How does a binder grip a surface where oily and charged side chains sit side by side? This site on alkyl hydroperoxide reductase E from Actinomycetes mixes aromatic and aliphatic groups with acids and arginines. Covering a nonpolar group is generally favorable, but covering a charge strips away its water, a cost that a polar partner has to repay. The binder facing this problem is a nanobody.

The target sequence is: MTSPQGEAAGLEIGSAAPDFELPNQFGEPVRLSSLQGSPVVIVFYPFAFSRICTGELAEIRDRWDVFAASGARVLAVSVDSKFALRAFAEAERYDFPLLADFWPHGEVAKRYGIFDESSGMARRGTFILDREGIVRFRVINPAGEARDLGLYSSALAEIG

The starting nanobody is: EVQLVESGGGLVQPGGSLRLSCAASGFTFSIFIMSWVRQAPGKGLEWIGRIWARGGTRYNPSLQSLVTISRDNSKNTLYLQMNSLRAEDTATYYCARQGFLGAELAYWGQGTTVTVSS

Predicted structure:
């Protein structure tokens, strides 16, 4: 059973995004607050290798111009271990960070209000932060629905 | 500390071939994505290609028929094979490792110079 409304009070548009530090697929730490000065797109997804997740991340890879225009940074976050994420990135030729919210399990997804306790994985939620780390856009889709990259393009253009 | 040392540059005649090497140390070479870039005199940087840990590659489409990137993970060494060289391939060639954010080349070698001249 998923929580369809999984919103936390601190993640309203206009609020500061919770900080975190997670290892990327190589085991090197990435801290969210160190990215202030650039827009940040945080893409939560359930698991590596699922069909919808794979397609969404491939679109990000293939349409990088959407993010480059604003200097945005992209962080893809799931509960997989760094080892599974490295295998995933190798198989799909992703070269942006895949962050391991593995232990404590789903801790970052819980802070963002999009962890599904019944399935033990993140929902399909995207948060876009301005250069000061303030949430300016969010979308959370049901399990069977891919997110629309065009919405990211529009949100990044408004952040400027 | 991450160190990358290119070698194998020099003077070569048009139509010739050259193999460049990059010795890596200070990190676990066998798991990282590696890249080659070049800079001709007075020009901007030109991406050549990249190679994933298990040998998958992506190349600059304008160069892909002229170059081959390979790696030997047991020797911590990255290679660039160049064939049918032309005067326009004269450049300093750099190997690079991607940084923590993935999209940017954060660690660079000092480069090795290739001169193609008759």
């Amino acid at each position: 059973m998923t929580s369809p409304q999984g919103e936390a009070a601190g993640l309203e548009i206009g609020s500061a995004a919770p900080d975190f530090e997670l290892p990327n697929q190589f085991g090197e730490p990435v801290r969210l607050s160190s990215l202030q000065g650039s827009p940040v797109v945080i893409v939560f997804y359930p698991f590596a290798f699922s069909r919808i997740c794979t397609g969404e991340l491939a679109e990000i890879r293939d349409r990088w111009d959407v993010f480059a225009a604003s200097g945005a940074r992209v962080l893809a976050v799931s509960v997989d271990s760094k080892f599974a994420l490295r295998a995933f990135a190798e198989a799909e030729r992703y070269d942006f960070p895949l962050l391991a919210d593995f232990w404590p399990h789903g801790e970052v997804a819980k802070r963002y209000g999009i962890f599904d306790e019944s399935s033990g994985m993140a929902r399909r939620g995207t948060f876009i932060l301005d250069r000061e780390g303030i949430v300016r856009f969010r979308v959370i889709n049901p399990a069977g629905e891919a997110r629309d990259l065009g919405l990211y393009s529009s949100a990044l253009a408004e952040i400027g | 500390e991450v160190q990358l040392v290119e070698s194998g540059g020099g003077l070569v005649q048009p139509g010739g071939s050259l193999r460049l090497s990059c010795a890596a140390s200070g990190f676990t070479f066998s798991i990282f994505i590696m890249s080659w870039v070049r800079q001709a005199p007075g020009k901007g940087l030109e991406w050549i290609g990249r190679i994933w840990a298990r040998g998958g590659t992506r190349y600059n489409p304008s160069l892909q028929s002229l170059v081959t990137i390979s790696r030997d993970n047991s020797k911590n060494t990255l290679y660039l094979q160049m064939n049918s060289l032309r005067a326009e391939d004269t450049a300093t060639y750099y190997c690079a490792r991607q940084g923590f954010l993935g999209a940017e080349l954060a660690y660079w070698g000092q480069g090795t110079t290739v001169t193609v001249s008759s």

All the structures here are predicted, and every effect on binding is computed from them rather than measured. Numbering runs sequentially along each chain and follows no antibody scheme. Each round makes one edit to the running best, in one of the nanobody's binding loops, CDR1, CDR2 or CDR3.

What does A103P do in CDR3? The starting alanine only grazes the target's W64 and D95. Predicted binding is greatly improved, and this variant becomes the running best. The proline rests against both residues, while the binder's R58 gains contact with target R93 and its L101 with target V30. The ring probably fills space that a methyl group leaves open, and its restricted backbone may also steady the loop.

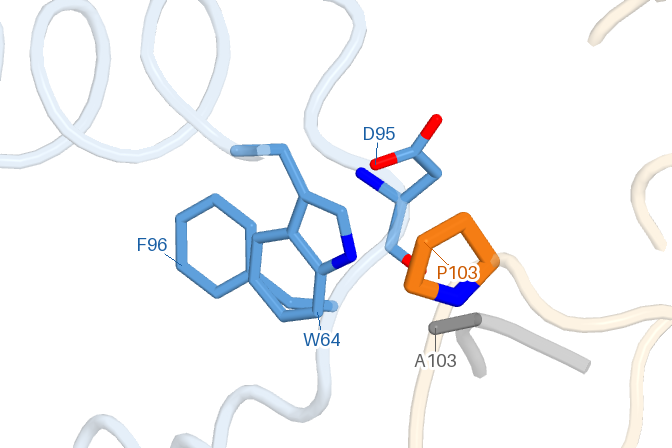
A103P is shown with target W64, D95 and F96, with the old side chain in gray, the new one in orange and the target's residues in blue. In every panel, a dashed line is a polar contact in that particular model; the text follows the consensus of the predictions, so the two can differ.

How does G56Q fare in CDR2? The glycine lies at the fringe of target E90 and R93. Computed binding goes down, so glycine stays. The glutamine leans on R93, but the binder's R58 loses its own contact with that arginine. A long side chain here may simply compete with a neighbor for the same surface.

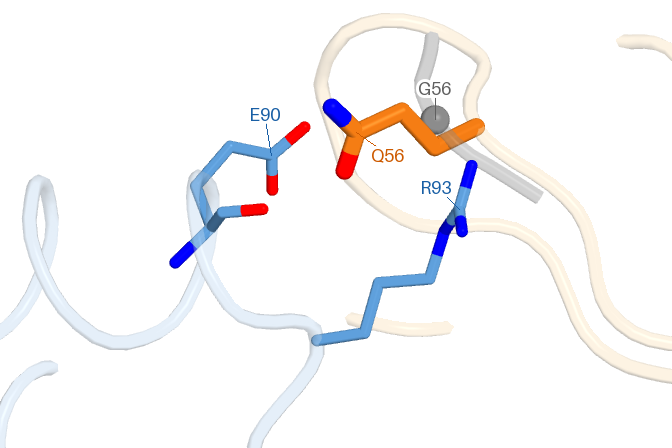
G56Q is shown beside target E90 and R93.

What follows when A53G removes a methyl group from CDR2? The alanine's backbone forms a hydrogen bond to target E90. The variant is predicted to bind better, and the edit is carried forward. The glycine loses that bond and hardly meets E90, but binder R58 gains a salt bridge to target D62, and binder Q98 settles against target D95. The benefit seems indirect, perhaps because a more flexible backbone lets the loops seat differently.

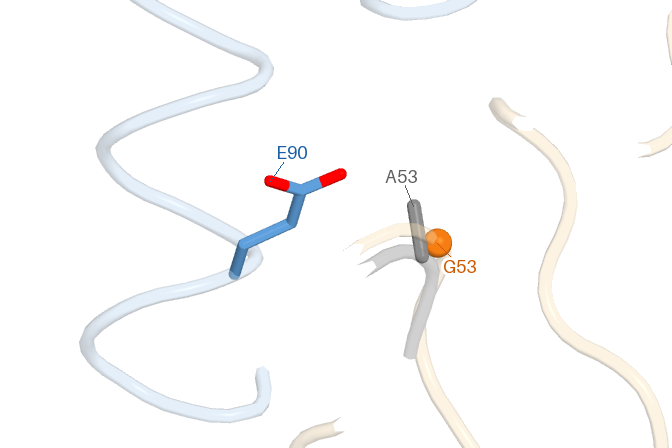
A53G appears next to target E90.

What about F32L, which trades a ring for a branched chain in CDR1? The phenylalanine lies against target F26 and E28. Computed binding goes up, and L32 joins the running best. Leucine keeps only the F26 contact, and binder F100 now reaches F26 too. The salt bridge from binder R97 to target E28 is lost, as is the packing of binder Q98 and F100 against target D95 and V30, respectively. A closer nonpolar fit around F26 may outweigh those losses.

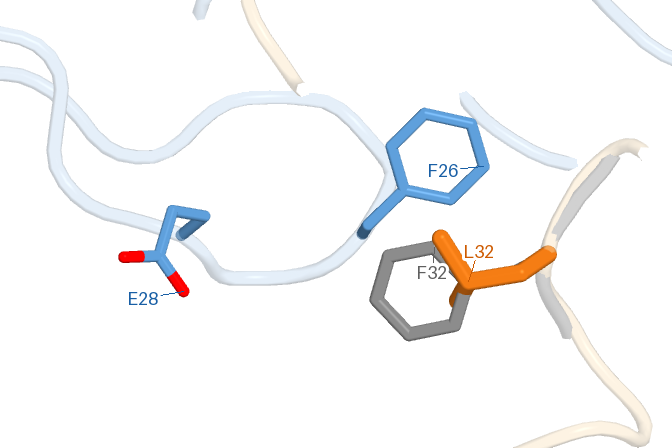
F32L is drawn with target F26 and E28.

How does the interface respond to G102W in CDR3? The glycine makes only glancing contact with target D95, F96 and P97. Predicted binding is sharply reduced, and the edit is dropped. The tryptophan presses against these residues and target W64, and it hydrogen bonds to D95, while binder L101 comes away from target R73. The added contacts do not explain the result. The bulky ring may strain the loop, or the backbone may need a shape that glycine adopts most easily.

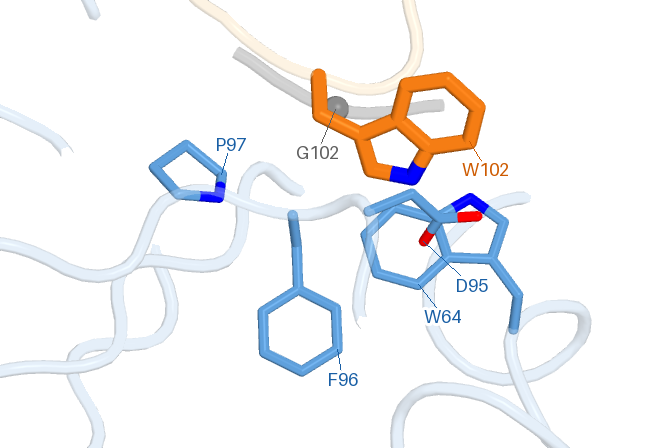
G102W is shown among target W64, D95, F96 and P97.

What happens with W52M in CDR2? The tryptophan spreads across target E90, R93 and Y94 and hydrogen bonds to the Y94 backbone. By the model, the variant is far less likely to bind, so W52 remains. Methionine still touches E90 and R93 but loses Y94. Nearby binder residues gain hydrogen bonds involving backbone atoms, yet binder R54 loses its salt bridge to E90, and binder R58 and P103 lose their packing against R93 and D95, respectively. A flexible thioether probably cannot replace a broad, rigid ring that carries its own hydrogen bond donor.

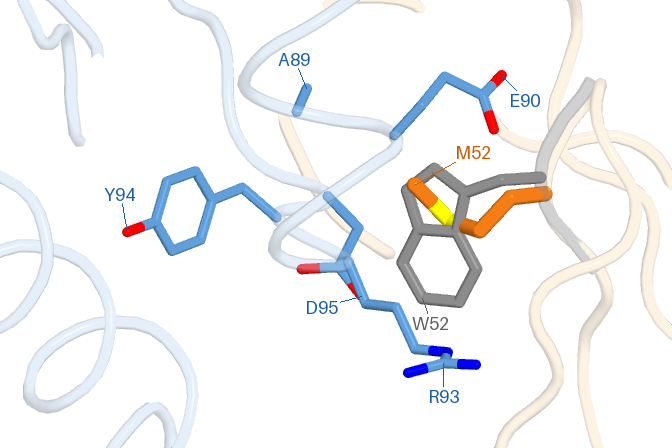
W52M appears with target A89, E90, R93, Y94 and D95.

What does a small hydroxyl side chain do in G56S? In the running best, this CDR2 glycine just brushes target R93. Predicted binding is essentially unchanged, and glycine is retained. The serine contacts R93 and forms hydrogen bonds with target E90, including to its backbone. These bonds may only repay the cost of displacing water. Unlike glutamine, serine leaves the contacts of binder R58 in place, which could be why it is tolerated.

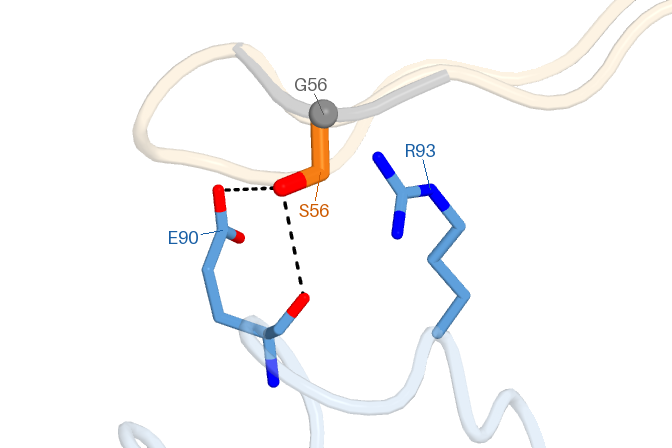
G56S is drawn beside target E90 and R93.

What comes of placing a charge in CDR3 with L101E? The leucine sits against target V30, L35 and R73. Computed binding stays about level, and the running best keeps leucine. Glutamate holds on to V30 and L35, hydrogen bonds to target S34 and forms a salt bridge with R73. Elsewhere, binder P103 gains target F96 and binder F100 loses target F26. This partly oily, partly polar patch appears to accept either chemistry, with the new bonds perhaps offset by the cost of partly burying a charge.

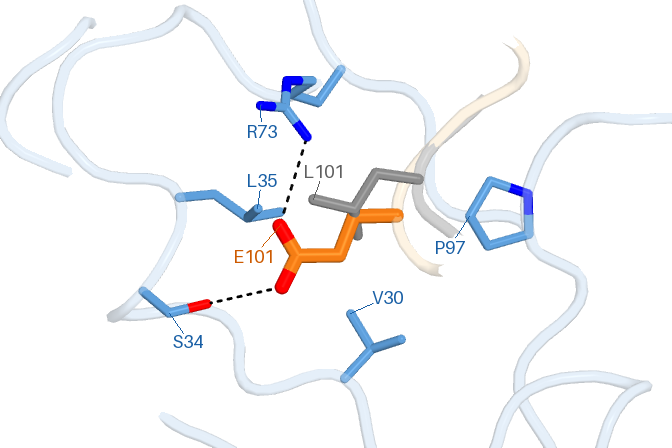
L101E is shown with target V30, S34, L35, R73 and P97.

How does P103G affect CDR3? The proline nestles against target W64 and D95. The variant is predicted to bind much worse and is set aside. Glycine scarcely reaches either residue. It removes the ring's contact surface and frees the backbone at the same time, and either change could account for the loss.

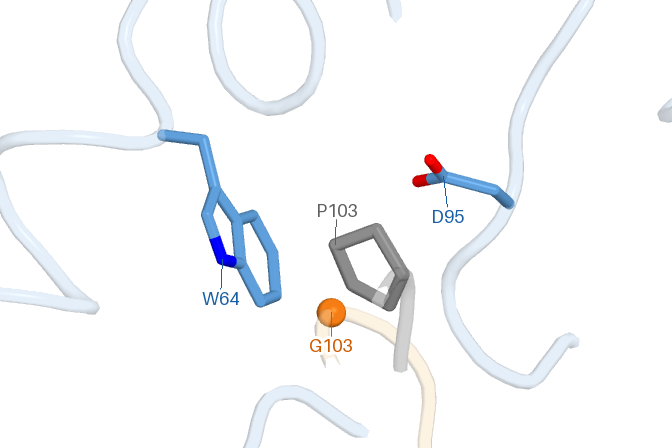
P103G appears beside target W64 and D95.

And P103A, which puts the starting residue back into the present design? Again the edit removes a proline that contacts target W64 and D95. Computed binding goes down steeply, so proline stays. Alanine only skims those residues. Binder R97 regains its salt bridge to target E28, but binder R54 loses its bridge to target E90, and binder F100 leaves target F26. Together with the glycine round, this suggests that the ring's bulk, its rigidity or both are what matter.

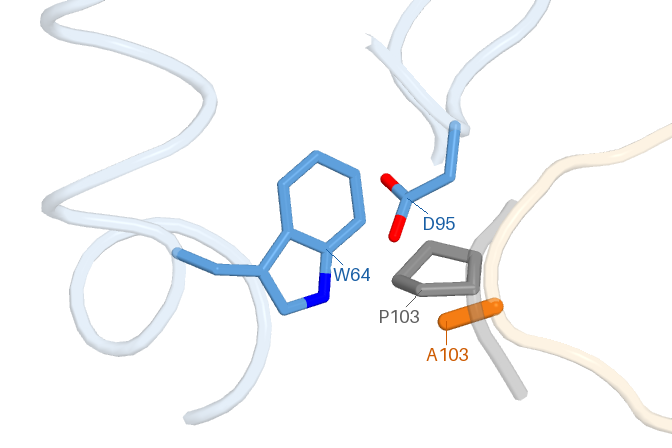
P103A is drawn with target W64 and D95.

What is the effect of shortening a CDR1 side chain with I33V? The isoleucine touches target F26 and D95. The variant is about as likely to bind, by the model, and I33 is kept. Valine holds F26 and gives up D95, against which binder Q98 now packs. The nonpolar contact with F26 may be the more useful part of this position, or Q98 may make up the difference.

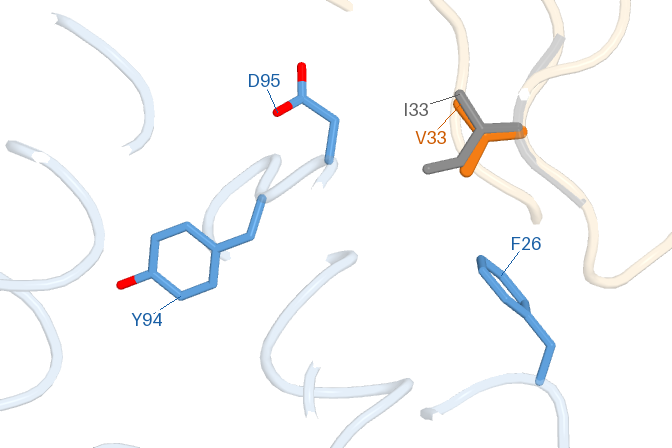
I33V is shown near target F26, Y94 and D95.

What if L32N puts a polar group of similar size in CDR1? The leucine's partner is target F26. Predicted binding is reduced, and leucine stays. Asparagine makes little contact with F26, although binder Q98 gains packing against target D95. An amide is probably a poorer match for this aromatic ring than a hydrocarbon, since both leucine and the original phenylalanine lie against it.

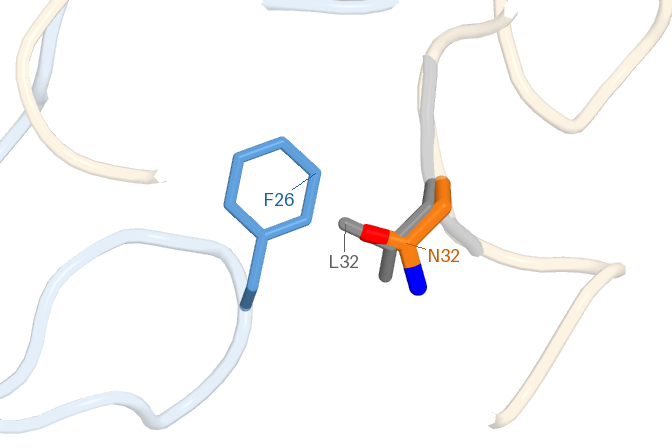
L32N appears next to target F26.

How does R58N play out in CDR2? The arginine forms a salt bridge with target D62 and lies along target R61 and R93, close to the like charge of R61. The variant is predicted to bind worse and is not adopted. Asparagine keeps only a faint contact with R93. Binder W52 also loses its hydrogen bond to target Y94, and binder I33 and R54 lose packing against target D95 and E90, respectively. The short, neutral side chain seems to lack the reach and charge needed for D62.

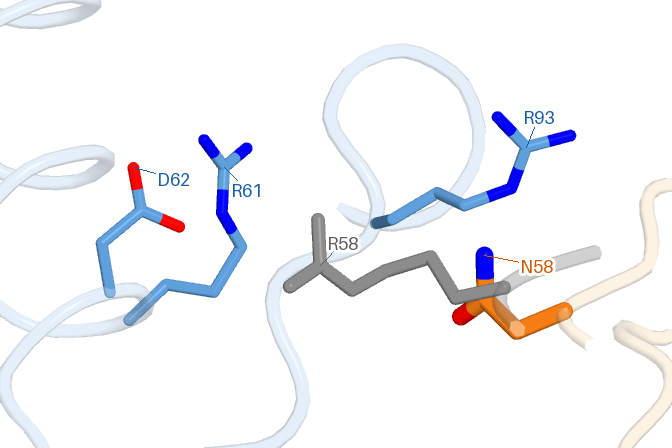
R58N is drawn with target R61, D62 and R93.

What does R50Y change in CDR2? This arginine pairs with target D95 in a salt bridge. Predicted binding is greatly reduced, so R50 remains. The tyrosine finds no lasting partner on the target. Because several binder residues crowd around D95, a likely reason is that the acid is left partly covered without the positive charge that balanced it.

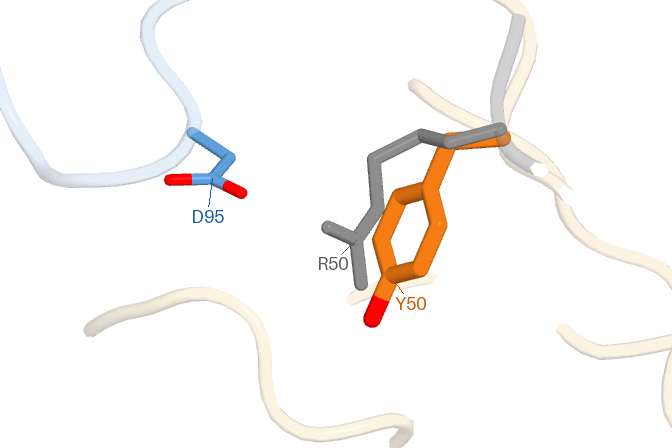
R50Y is shown beside target D95.

What happens when R58D reverses a charge in CDR2? The arginine bridges to target D62 while touching the positively charged target residues R61 and R93. Computed binding goes down, and the arginine is kept. Aspartate contacts R93 and forms a salt bridge with it, but no longer engages R61 or D62. The bond from binder W52 to target Y94 disappears, along with the contacts of binder I33 with target D95 and binder F100 with target F26. The new ion pair apparently does not repay what is given up.

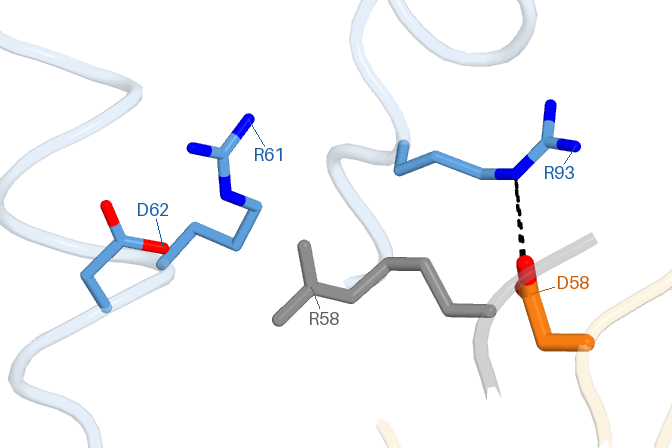
R58D appears among target R61, D62 and R93.

How does a nonpolar side chain do at the same position, in R58L? The edit removes both the arginine's attraction to target D62 and its like charge near target R61, as well as the long chain lying against R61 and R93. By the model, the variant is less likely to bind, and the running best stands. Leucine makes no persistent contact with the target. Amide, acid and hydrocarbon all forfeit the D62 bridge, which suggests that arginine's reach and pairing outweigh any repulsion.

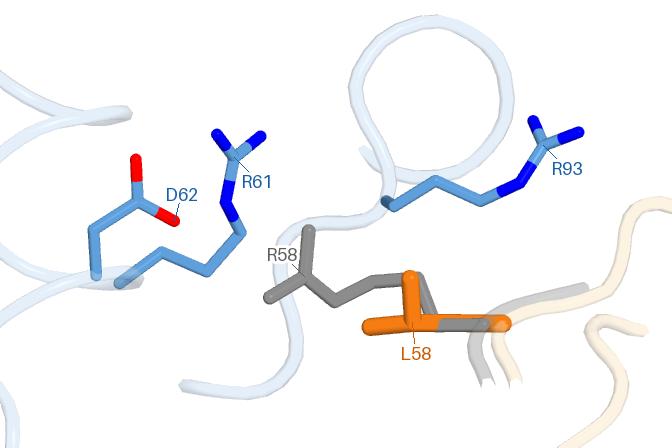
R58L is drawn beside target R61, D62 and R93.

What results from trimming an acid in CDR3 with E104A? The glutamate, which pairs with target R73 in the starting design, hydrogen bonds to target W64 in the running best. Predicted binding is about the same, and the edit is not carried forward. Alanine has no stable contact with the target. The hydrogen bond probably adds little, since water can satisfy the same groups.

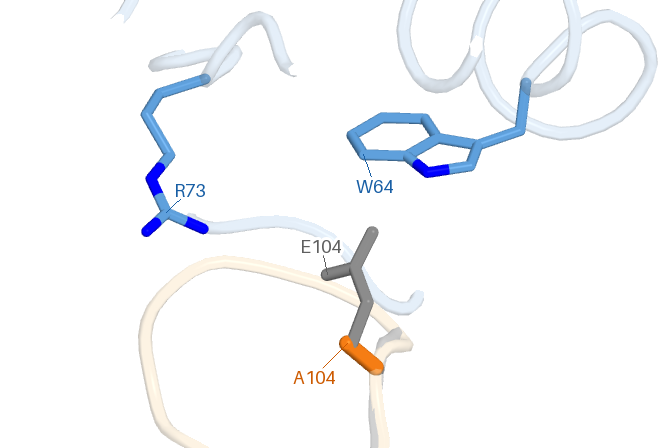
E104A is shown with target W64 and R73.

The overall best design carries A103P, A53G and F32L. It is predicted to bind far better than the start, and its interface is modelled with confidence.

Its sequence is: EVQLVESGGGLVQPGGSLRLSCAASGFTFSILIMSWVRQAPGKGLEWIGRIWGRGGTRYNPSLQSLVTISRDNSKNTLYLQMNSLRAEDTATYYCARQGFLGPELAYWGQGTTVTVSS

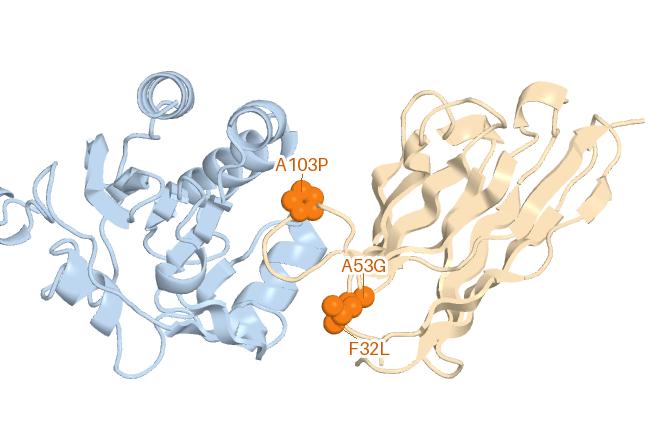
The whole final complex is shown with the target in pale blue, the binder in pale orange and the side chains that differ from the start as orange spheres.

The predictions favor a binder that fits closely against this target's aromatic residues and meets its acids with arginine. The strongest preferences are for proline at binder position 103, against target W64 and D95, for tryptophan at 52, across target E90, R93 and Y94, and for arginine at 50, paired with target D95. Arginine is also preferred at 58, where it reaches target D62. Target F26 is best served by nonpolar neighbors, with leucine at binder position 32 and either isoleucine or valine at 33. Binder I31, R54, Q98 and F100 also contact the target, though no round tests them.

Small residues suit other binder positions, with glycine favored over alanine at 53, glycine far ahead of tryptophan at 102, and glycine or serine acceptable at 56. There is more freedom at 101, which takes leucine or glutamate, and at 104, which takes glutamate or alanine. The predictions argue against bulky side chains at 56 and 102, a polar amide at 32, and the loss of the rings at 52 and 103 or the arginines at 50 and 58. They also caution against judging an edit by its new contacts alone, since an added hydrogen bond or salt bridge can leave computed binding level or lower.